# Designing a minibinder against a DUF1579 protein

The target was a DUF1579 domain-containing protein from Micromonosporaceae.

Target sequence: MAQNDFDFFHGKWSVHNRRLTEDGWIEFPADCSVRGLVGGIGFVDEMTFPTLGSGGSTIGLYDSNRGLWAHYWVSTRDGVLQPPVFGTSAGEFYGDDEVDGKPVKVRYLWDVHSNDAFRWEQAFSSDGELTWETNWVMEFSRIV

Starting binder sequence: MVTFEDLDGMSDDELQEYIHEYAESPRAKGRGNPNLSPEERERFEALRAVYRSAILELARRRR

Structure prediction before any mutation:
């Protein structure tokens, strides 16, 4: 486990999104640009959803004292940095979120296929992590 | 093998070791394997639940 675990994510990506809404699953594209942070301590991404008129950023930071990654999200919709999710190079991240003011548990999965392709997904649990409902999937393809 | 009952008594260093050993093991890669038997799947799910709890416990301990 090291601070370079997510170096494969650096660069530019075309992203196919699927996200669950009240009206069912919707699909939309994203563009994502990722760079490393000074000192090699992590990464920052900038993602845009052109058909939605929105975007966001993830800041990934490696905490060498705990040996954990923390991934922080901020959306252009409100500019509020969210509490992090925690994980390792195994690609499983866990944390807390809210839906309509009610707490849920959140899980991210990073499934790396190659240096040029990976899948990311988000799931929520409202039953104390007994079951998980996937509600957002991103398929990343690297742009040359 | 680490169980749920073990986590509360583990040091920060022991939790870090467990988490990293799991992350590099074949068990961590089993979540997407369609060829697992029902018994293997149940076992991997149980191990993953302990691993998840270890991550959250370690994250909770440091402010």
């Amino acid at each position: 486990m090291a601070q370079n675990d997510f170096d494969f994510f650096h660069g530019k990506w075309s992203v196919h999104n699927r996200r669950l809404t009240e009206d069912g699953w919707i699909e939309f594209p994203a563009d994502c640009s990722v760079r490393g942070l000074v000192g090699g301590i992590g990464f920052v991404d900038e993602m845009t959803f052109p058909t939605l008129g929105s975007g966001g950023s993830t800041i990934g930071l490696y905490d060498s004292n705990r040996g954990l990654w923390a991934h922080y999200w901020v959306s252009t919709r409100d500019g509020v940095l969210q509490p992090p999710v925690f994980g390792t190079s195994a690609g499983e991240f866990y944390g807390d979120d809210e839906v309509d003011g009610k707490p849920v548990k959140v899980r991210y999965l990073w499934d790396v296929h190659s240096n040029d392709a990976f899948r990311w997904e988000q799931a929520f649990s409202s039953d104390g992590e007994l079951t998980w409902e996937t509600n957002w999937v991103m398929e990343f393809s690297r742009i040359v | 093998m680490v169980t749920f009952e073990d986590l509360d008594g583990m040091s920060d260093d022991e939790l870090q070791e467990y988490i990293h050993e799991y992350a590099e093991s074949p068990r961590a890669k089993g979540r997407g394997n369609p060829n697992l038997s029902p018994e293997e799947r149940e076992r991997f799910e149980a191990l993953r639940a302990v691993y998840r709890s270890a991550i959250l416990e370690l994250a909770r301990r440091r402010r």

All structures and binding effects described here were predicted by computation, not measured in experiments.

## Step 1: Y51→F

The binder mutation Y51→F, in helix 4, left predicted affinity about the same. Removing the hydroxyl eliminated a hydrogen bond to target T88, but the ring still rested against target E92. That bond apparently contributed little in this arrangement. The starting sequence remained the working design.

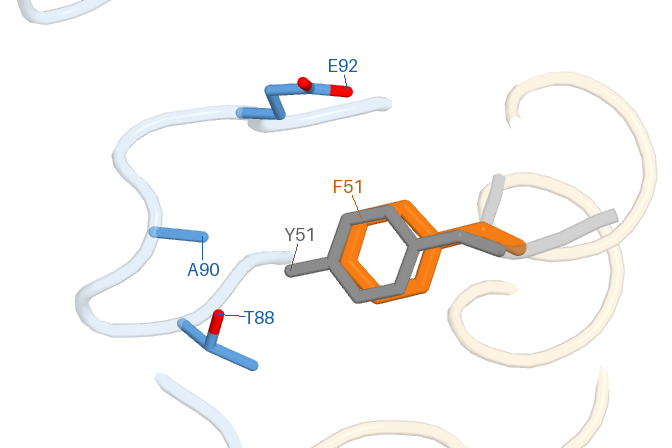
Y51→F near target T88, A90 and E92, with the old side chain gray, the new one orange and target residues blue. Only one of the repeated predictions is pictured each time, with dashes for its possible hydrogen bonds; the text follows the consensus of the predictions, so the two can differ.

## Step 2: A28→I, Y51→A and I55→F

Combining A28→I in helix 3 with Y51→A and I55→F in helix 4 gave a poorer predicted binder, which was discarded. Binder A28 had grazed target A90, while Y51 had engaged target T88 and E92, and I55 had leaned on target F86. The variant could not be placed reliably, so lost ring packing and crowding by larger side chains were only possible explanations.

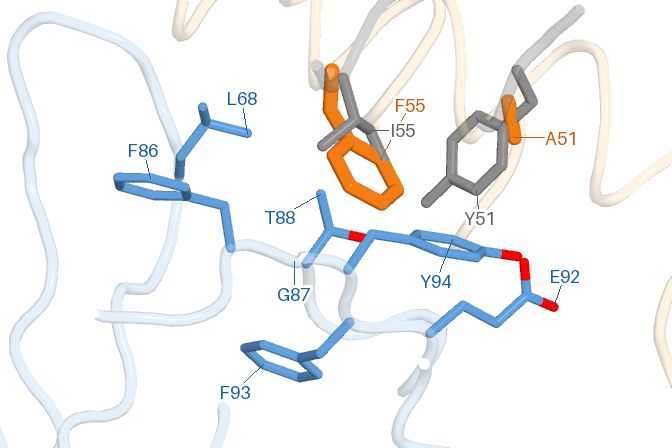
I55→F and Y51→A near target L68, F86, T88, E92 and Y94.

## Step 3: I19→E, A28→G, R48→Y and R62→V

With I19→E, A28→G, R48→Y and R62→V, predicted affinity decreased sharply. In helix 4, binder R48 had formed a salt bridge with target E92, and R62 had lain against target R66. Binder I19 and A28 had only brushed target T88 and A90, respectively. Neutral tyrosine could not replace the charge pair, but with an uncertain binding mode and several changes, no single cause was established. The set was dropped.

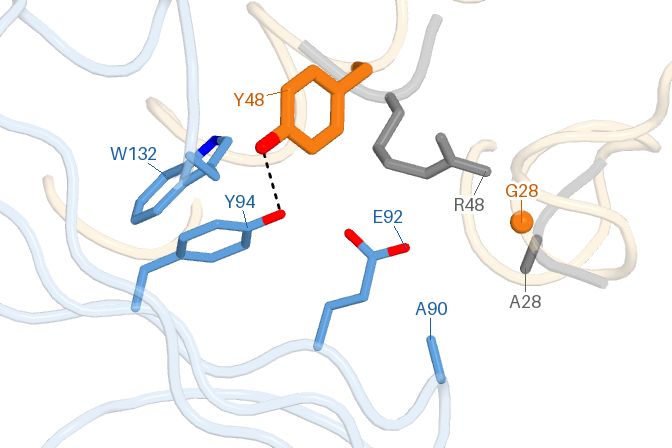
R48→Y and A28→G near target A90, E92, Y94 and W132.

## Step 4: L56→V

L56→V, in helix 4, made little difference to the modelled interaction and was not kept. The shorter valine scarcely reached target Y94, which leucine had covered. Neighboring binder I55 gained contact with that ring, perhaps compensating.

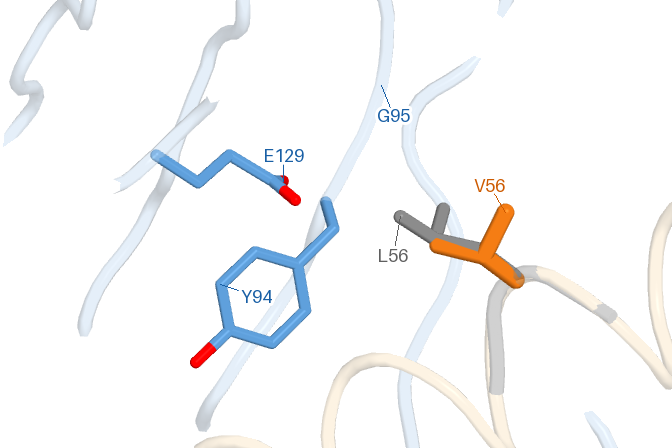
L56→V near target Y94, G95 and E129.

## Step 5: H20→P, Y51→W and A59→S

Together, H20→P, Y51→W and A59→S were predicted to diminish binding greatly and were rejected. Binder H20, in helix 2, had touched target M1 and hydrogen-bonded to the backbone of target G67. Binder Y51 had bonded to target T88, and A59 had nestled against target F86. No dependable complex emerged for the variant. Proline, lacking a backbone NH, may have disturbed helix 2, although its effect was not isolated.

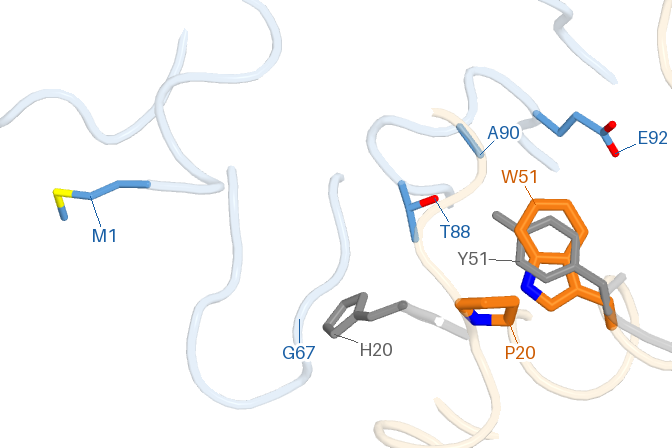
Y51→W and H20→P near target M1, G67, T88, A90 and E92.

## Step 6: A28→S, R31→M, R52→Y and A59→R

A28→S, R31→M, R52→Y and A59→R made the modelled interaction much weaker and were set aside. Binder R31, in a loop, had formed a salt bridge with target E92, and R52, in helix 4, another with target E129. Both charges disappeared, while a bulky arginine replaced the alanine beside target F86. Any of these changes could have mattered, but the variant's placement was too uncertain to tell.

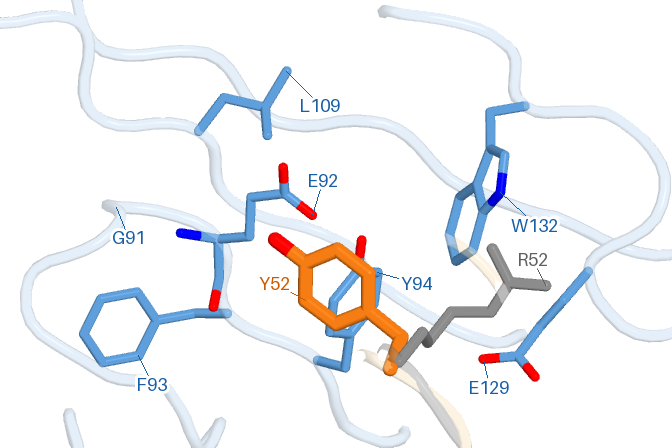
R52→Y, with the variant laid onto the earlier design's pose, shown with target E92, Y94, E129 and W132.

## Step 7: Q16→S

Q16→S, in helix 2, gave a comparable predicted binder and was not adopted. Glutamine had rested on target R66 and hydrogen-bonded to the backbone of target N65. Serine bonded to the backbone of target R66 instead, apparently an even exchange.

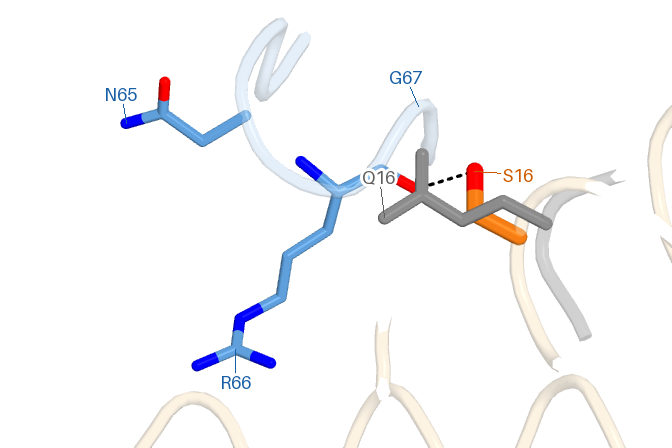
Q16→S near target N65, R66 and G67.

## Step 8: Y51→W

Y51→W alone was expected to enhance affinity, and this variant became the working design. Tryptophan gave up the hydrogen bond to target T88 but spread over target A90 as well as E92. Binder R52 and L58 gained backbone-mediated hydrogen bonds to target E129 and R66, respectively, although H20 and A23 lost some earlier packing. The broader ring and new bonds plausibly outweighed the losses. Tryptophan by itself therefore did not explain step 5.

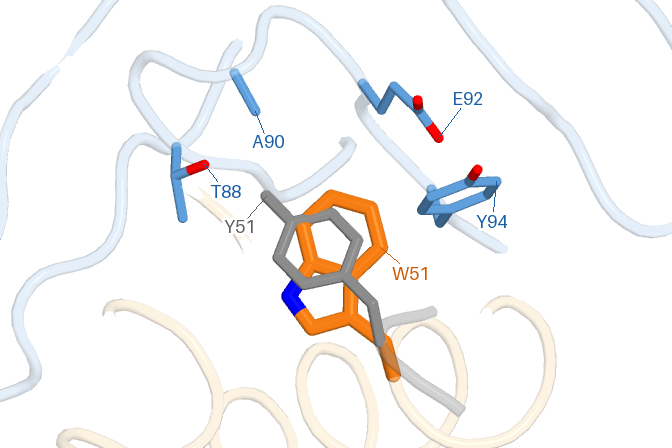
Y51→W near target T88, A90, E92 and Y94.

## Step 9: Q16→I, W51→Y and L58→F

With Q16→I, W51→Y and L58→F, predicted affinity increased, and all three were carried forward. The binder shifted on the target. Its restored Y51 hydrogen-bonded to target T88 and the backbones of target T88 and E92, with its ring against target E92 and Y94. Binder F58, in helix 4, lost leucine's backbone hydrogen bond but reached target F86 in addition to R66 and L68. Binder I16 stayed against target R66.

Along helix 2, binder I19 met target L68, H20 bonded to the backbone of target R66, and Y22 met target A90. The shifted arrangement may have suited tyrosine better than the original one, though no mutation could be credited alone.

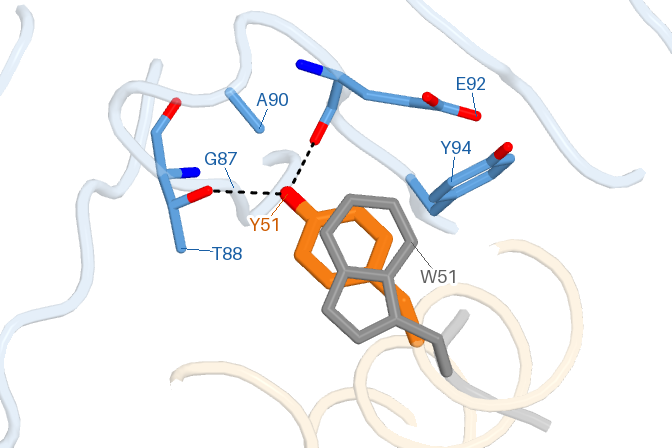
W51→Y near target G87, T88, A90, E92 and Y94.

## Step 10: G30→L

G30→L, in helix 3, left predicted binding essentially unchanged, so the working design stood. Neither residue touched the target consistently. Binder Y51 lost its bond to the backbone of target T88, without an evident net cost.

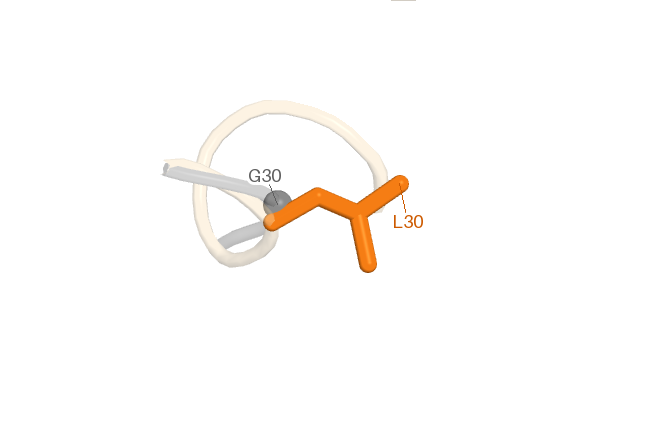
G30→L, with no target residue close enough to be drawn.

## Step 11: F58→N

F58→N produced a far poorer predicted binder, and phenylalanine was retained. Asparagine still touched target R66 and L68 and added a hydrogen bond to the R66 backbone, but it lost target F86. The helix 2 contacts gained in step 9 also vanished. A small polar amide seemed ill suited to this hydrophobic patch, where the ring may have held the whole binder in position.

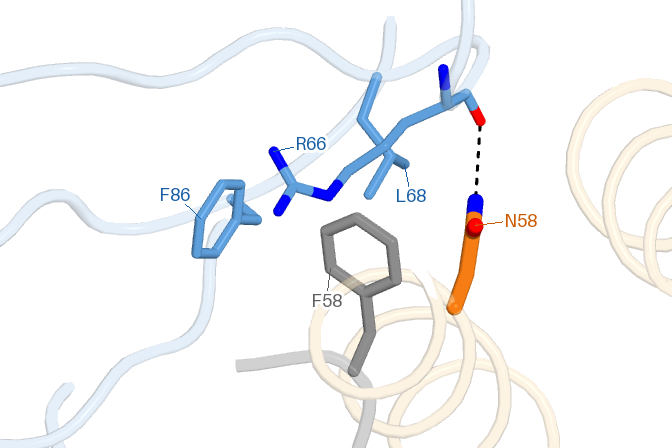
F58→N near target R66, L68 and F86.

## Step 12: F4→L, E24→R, R27→I and G30→L

F4→L, E24→R, R27→I and G30→L were jointly predicted to boost binding and entered the working design. None of these positions, spread over helices 1 to 3, made lasting contact with the target before or after. Binder R31 gained a hydrogen bond to the backbone of target W110, suggesting an indirect effect on its loop. Contacts otherwise left the gain unexplained, and G30→L alone had been neutral.

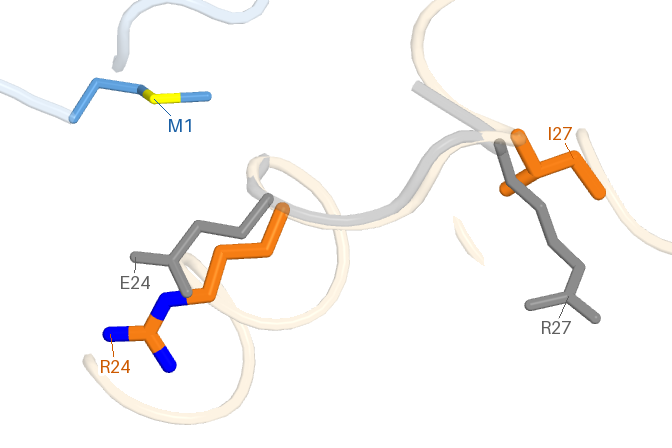
E24→R and R27→I shown with target M1.

## Step 13: E17→R

After E17→R, in helix 2, predicted affinity held roughly steady. Neither side chain engaged the target persistently, which probably explained the tolerance of a charge reversal. The working design kept glutamate.

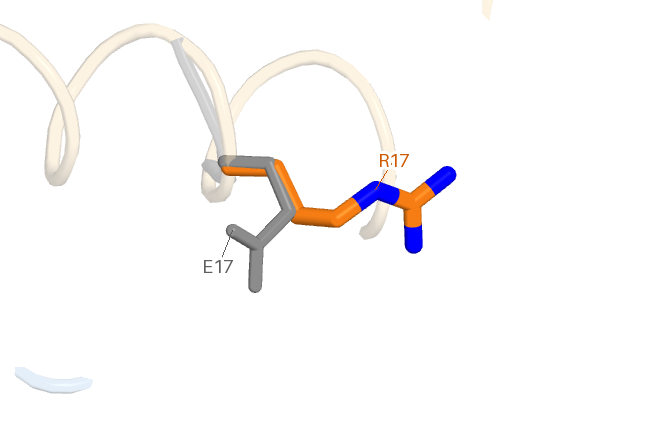
E17→R, with no target residue near enough to be drawn.

## Step 14: R31→K

The loop mutation R31→K was expected to reduce affinity and was rejected. Arginine had formed salt bridges with target E92 and D111, lain on target L109, and hydrogen-bonded to the backbones of target A90, G91 and W110. Lysine managed only the bond to target A90 and packing against target E92. Positive charge alone seemed insufficient: arginine's flat guanidinium group could offer hydrogen bonds across a wider span than lysine's single amine.

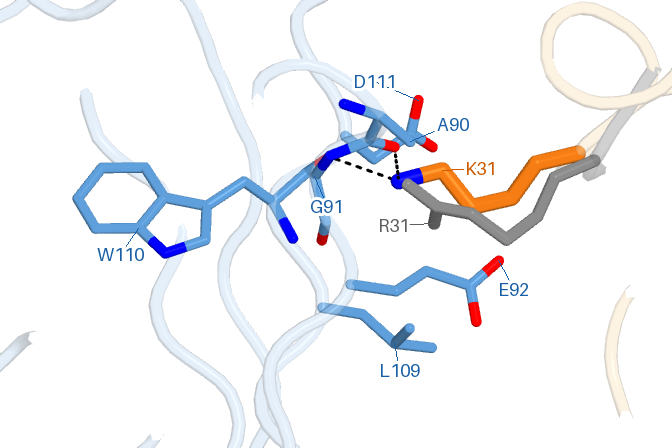
R31→K near target A90, G91, E92, L109, W110 and D111.

## Step 15: R52→Y

With R52→Y, the modelled interaction got weaker, so arginine stayed. Tyrosine preserved packing against target Y94 and E129 and bonded to the latter's backbone. However, it lost the salt bridge to target E129 and the contact with target W132. A neutral ring apparently could not replace a side chain supplying both reach and complementary charge.

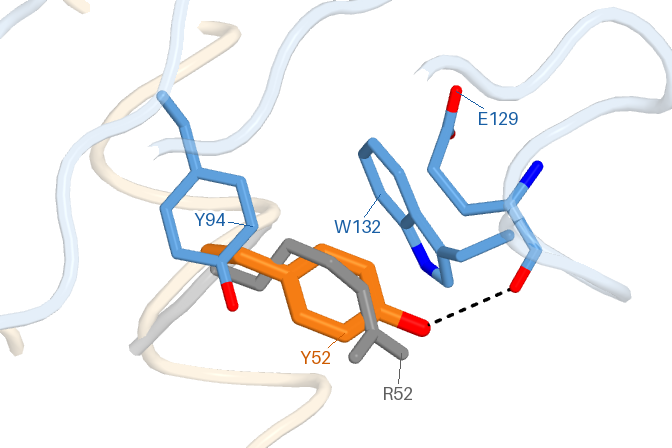
R52→Y near target Y94, E129 and W132.

## Step 16: Y51→F, S53→T and F58→L

Y51→F, S53→T and F58→L, all in helix 4, decreased predicted affinity and were not kept. Binder F51 lacked tyrosine's hydrogen bonds to target T88 and E92, L58 fell short of target F86, and T53 lost a marginal contact with target E129. The same helix 2 contacts disappeared as in step 11, consistent with a positioning role for binder F58, although the individual effects were not separated.

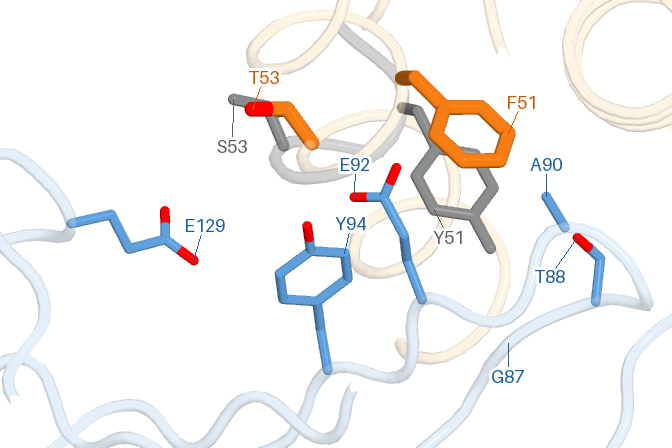
Y51→F and S53→T near target T88, A90, E92, Y94 and E129.

## The final design and what the target favors

The best design was the one from step 12, a far better predicted binder than the start, with a confidently modelled interface. It carried F4→L, Q16→I, E24→R, R27→I, G30→L and L58→F.

Final binder sequence: MVTLEDLDGMSDDELIEYIHEYARSPIAKLRGNPNLSPEERERFEALRAVYRSAILEFARRRR

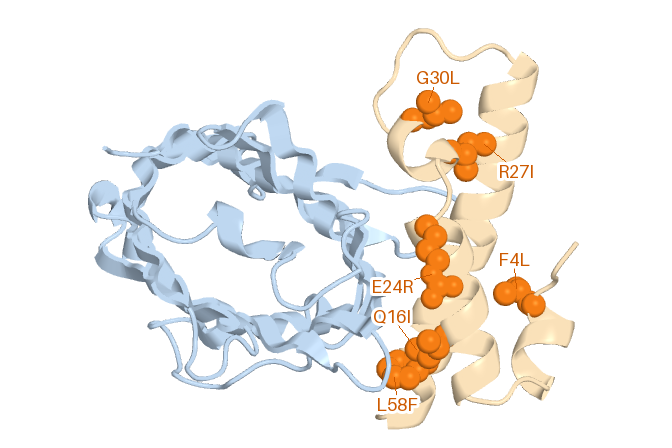
The whole final complex, with the target pale blue, the binder pale orange and side chains that differ from the start as orange spheres.

The predictions favored a hydrophobic face on binder helix 4, with phenylalanine at position 58 against target R66, L68 and F86. Aliphatic residues at binder positions 55, 56 and 59 covered target F86 and Y94. At binder position 51, tryptophan was preferred in the starting context, while a hydrogen-bonding tyrosine served in the final one. Binder I16, I19, H20 and Y22 extended the interface along helix 2.

Around this face, the predictions favored arginines opposite the target's acidic residues: binder R31 for target E92, D111 and the nearby backbone, and binder R52 for target E129. Binder R48 and R63 also paired with target E92 and D96, respectively, but were not tested individually.

The clearest substitutions to avoid, according to the predictions, were a small polar residue such as asparagine at binder position 58, lysine at 31 and tyrosine at 52. Proline in helix 2 and bulky residues at 55 or 59 were suspect only as parts of unfavorable combinations.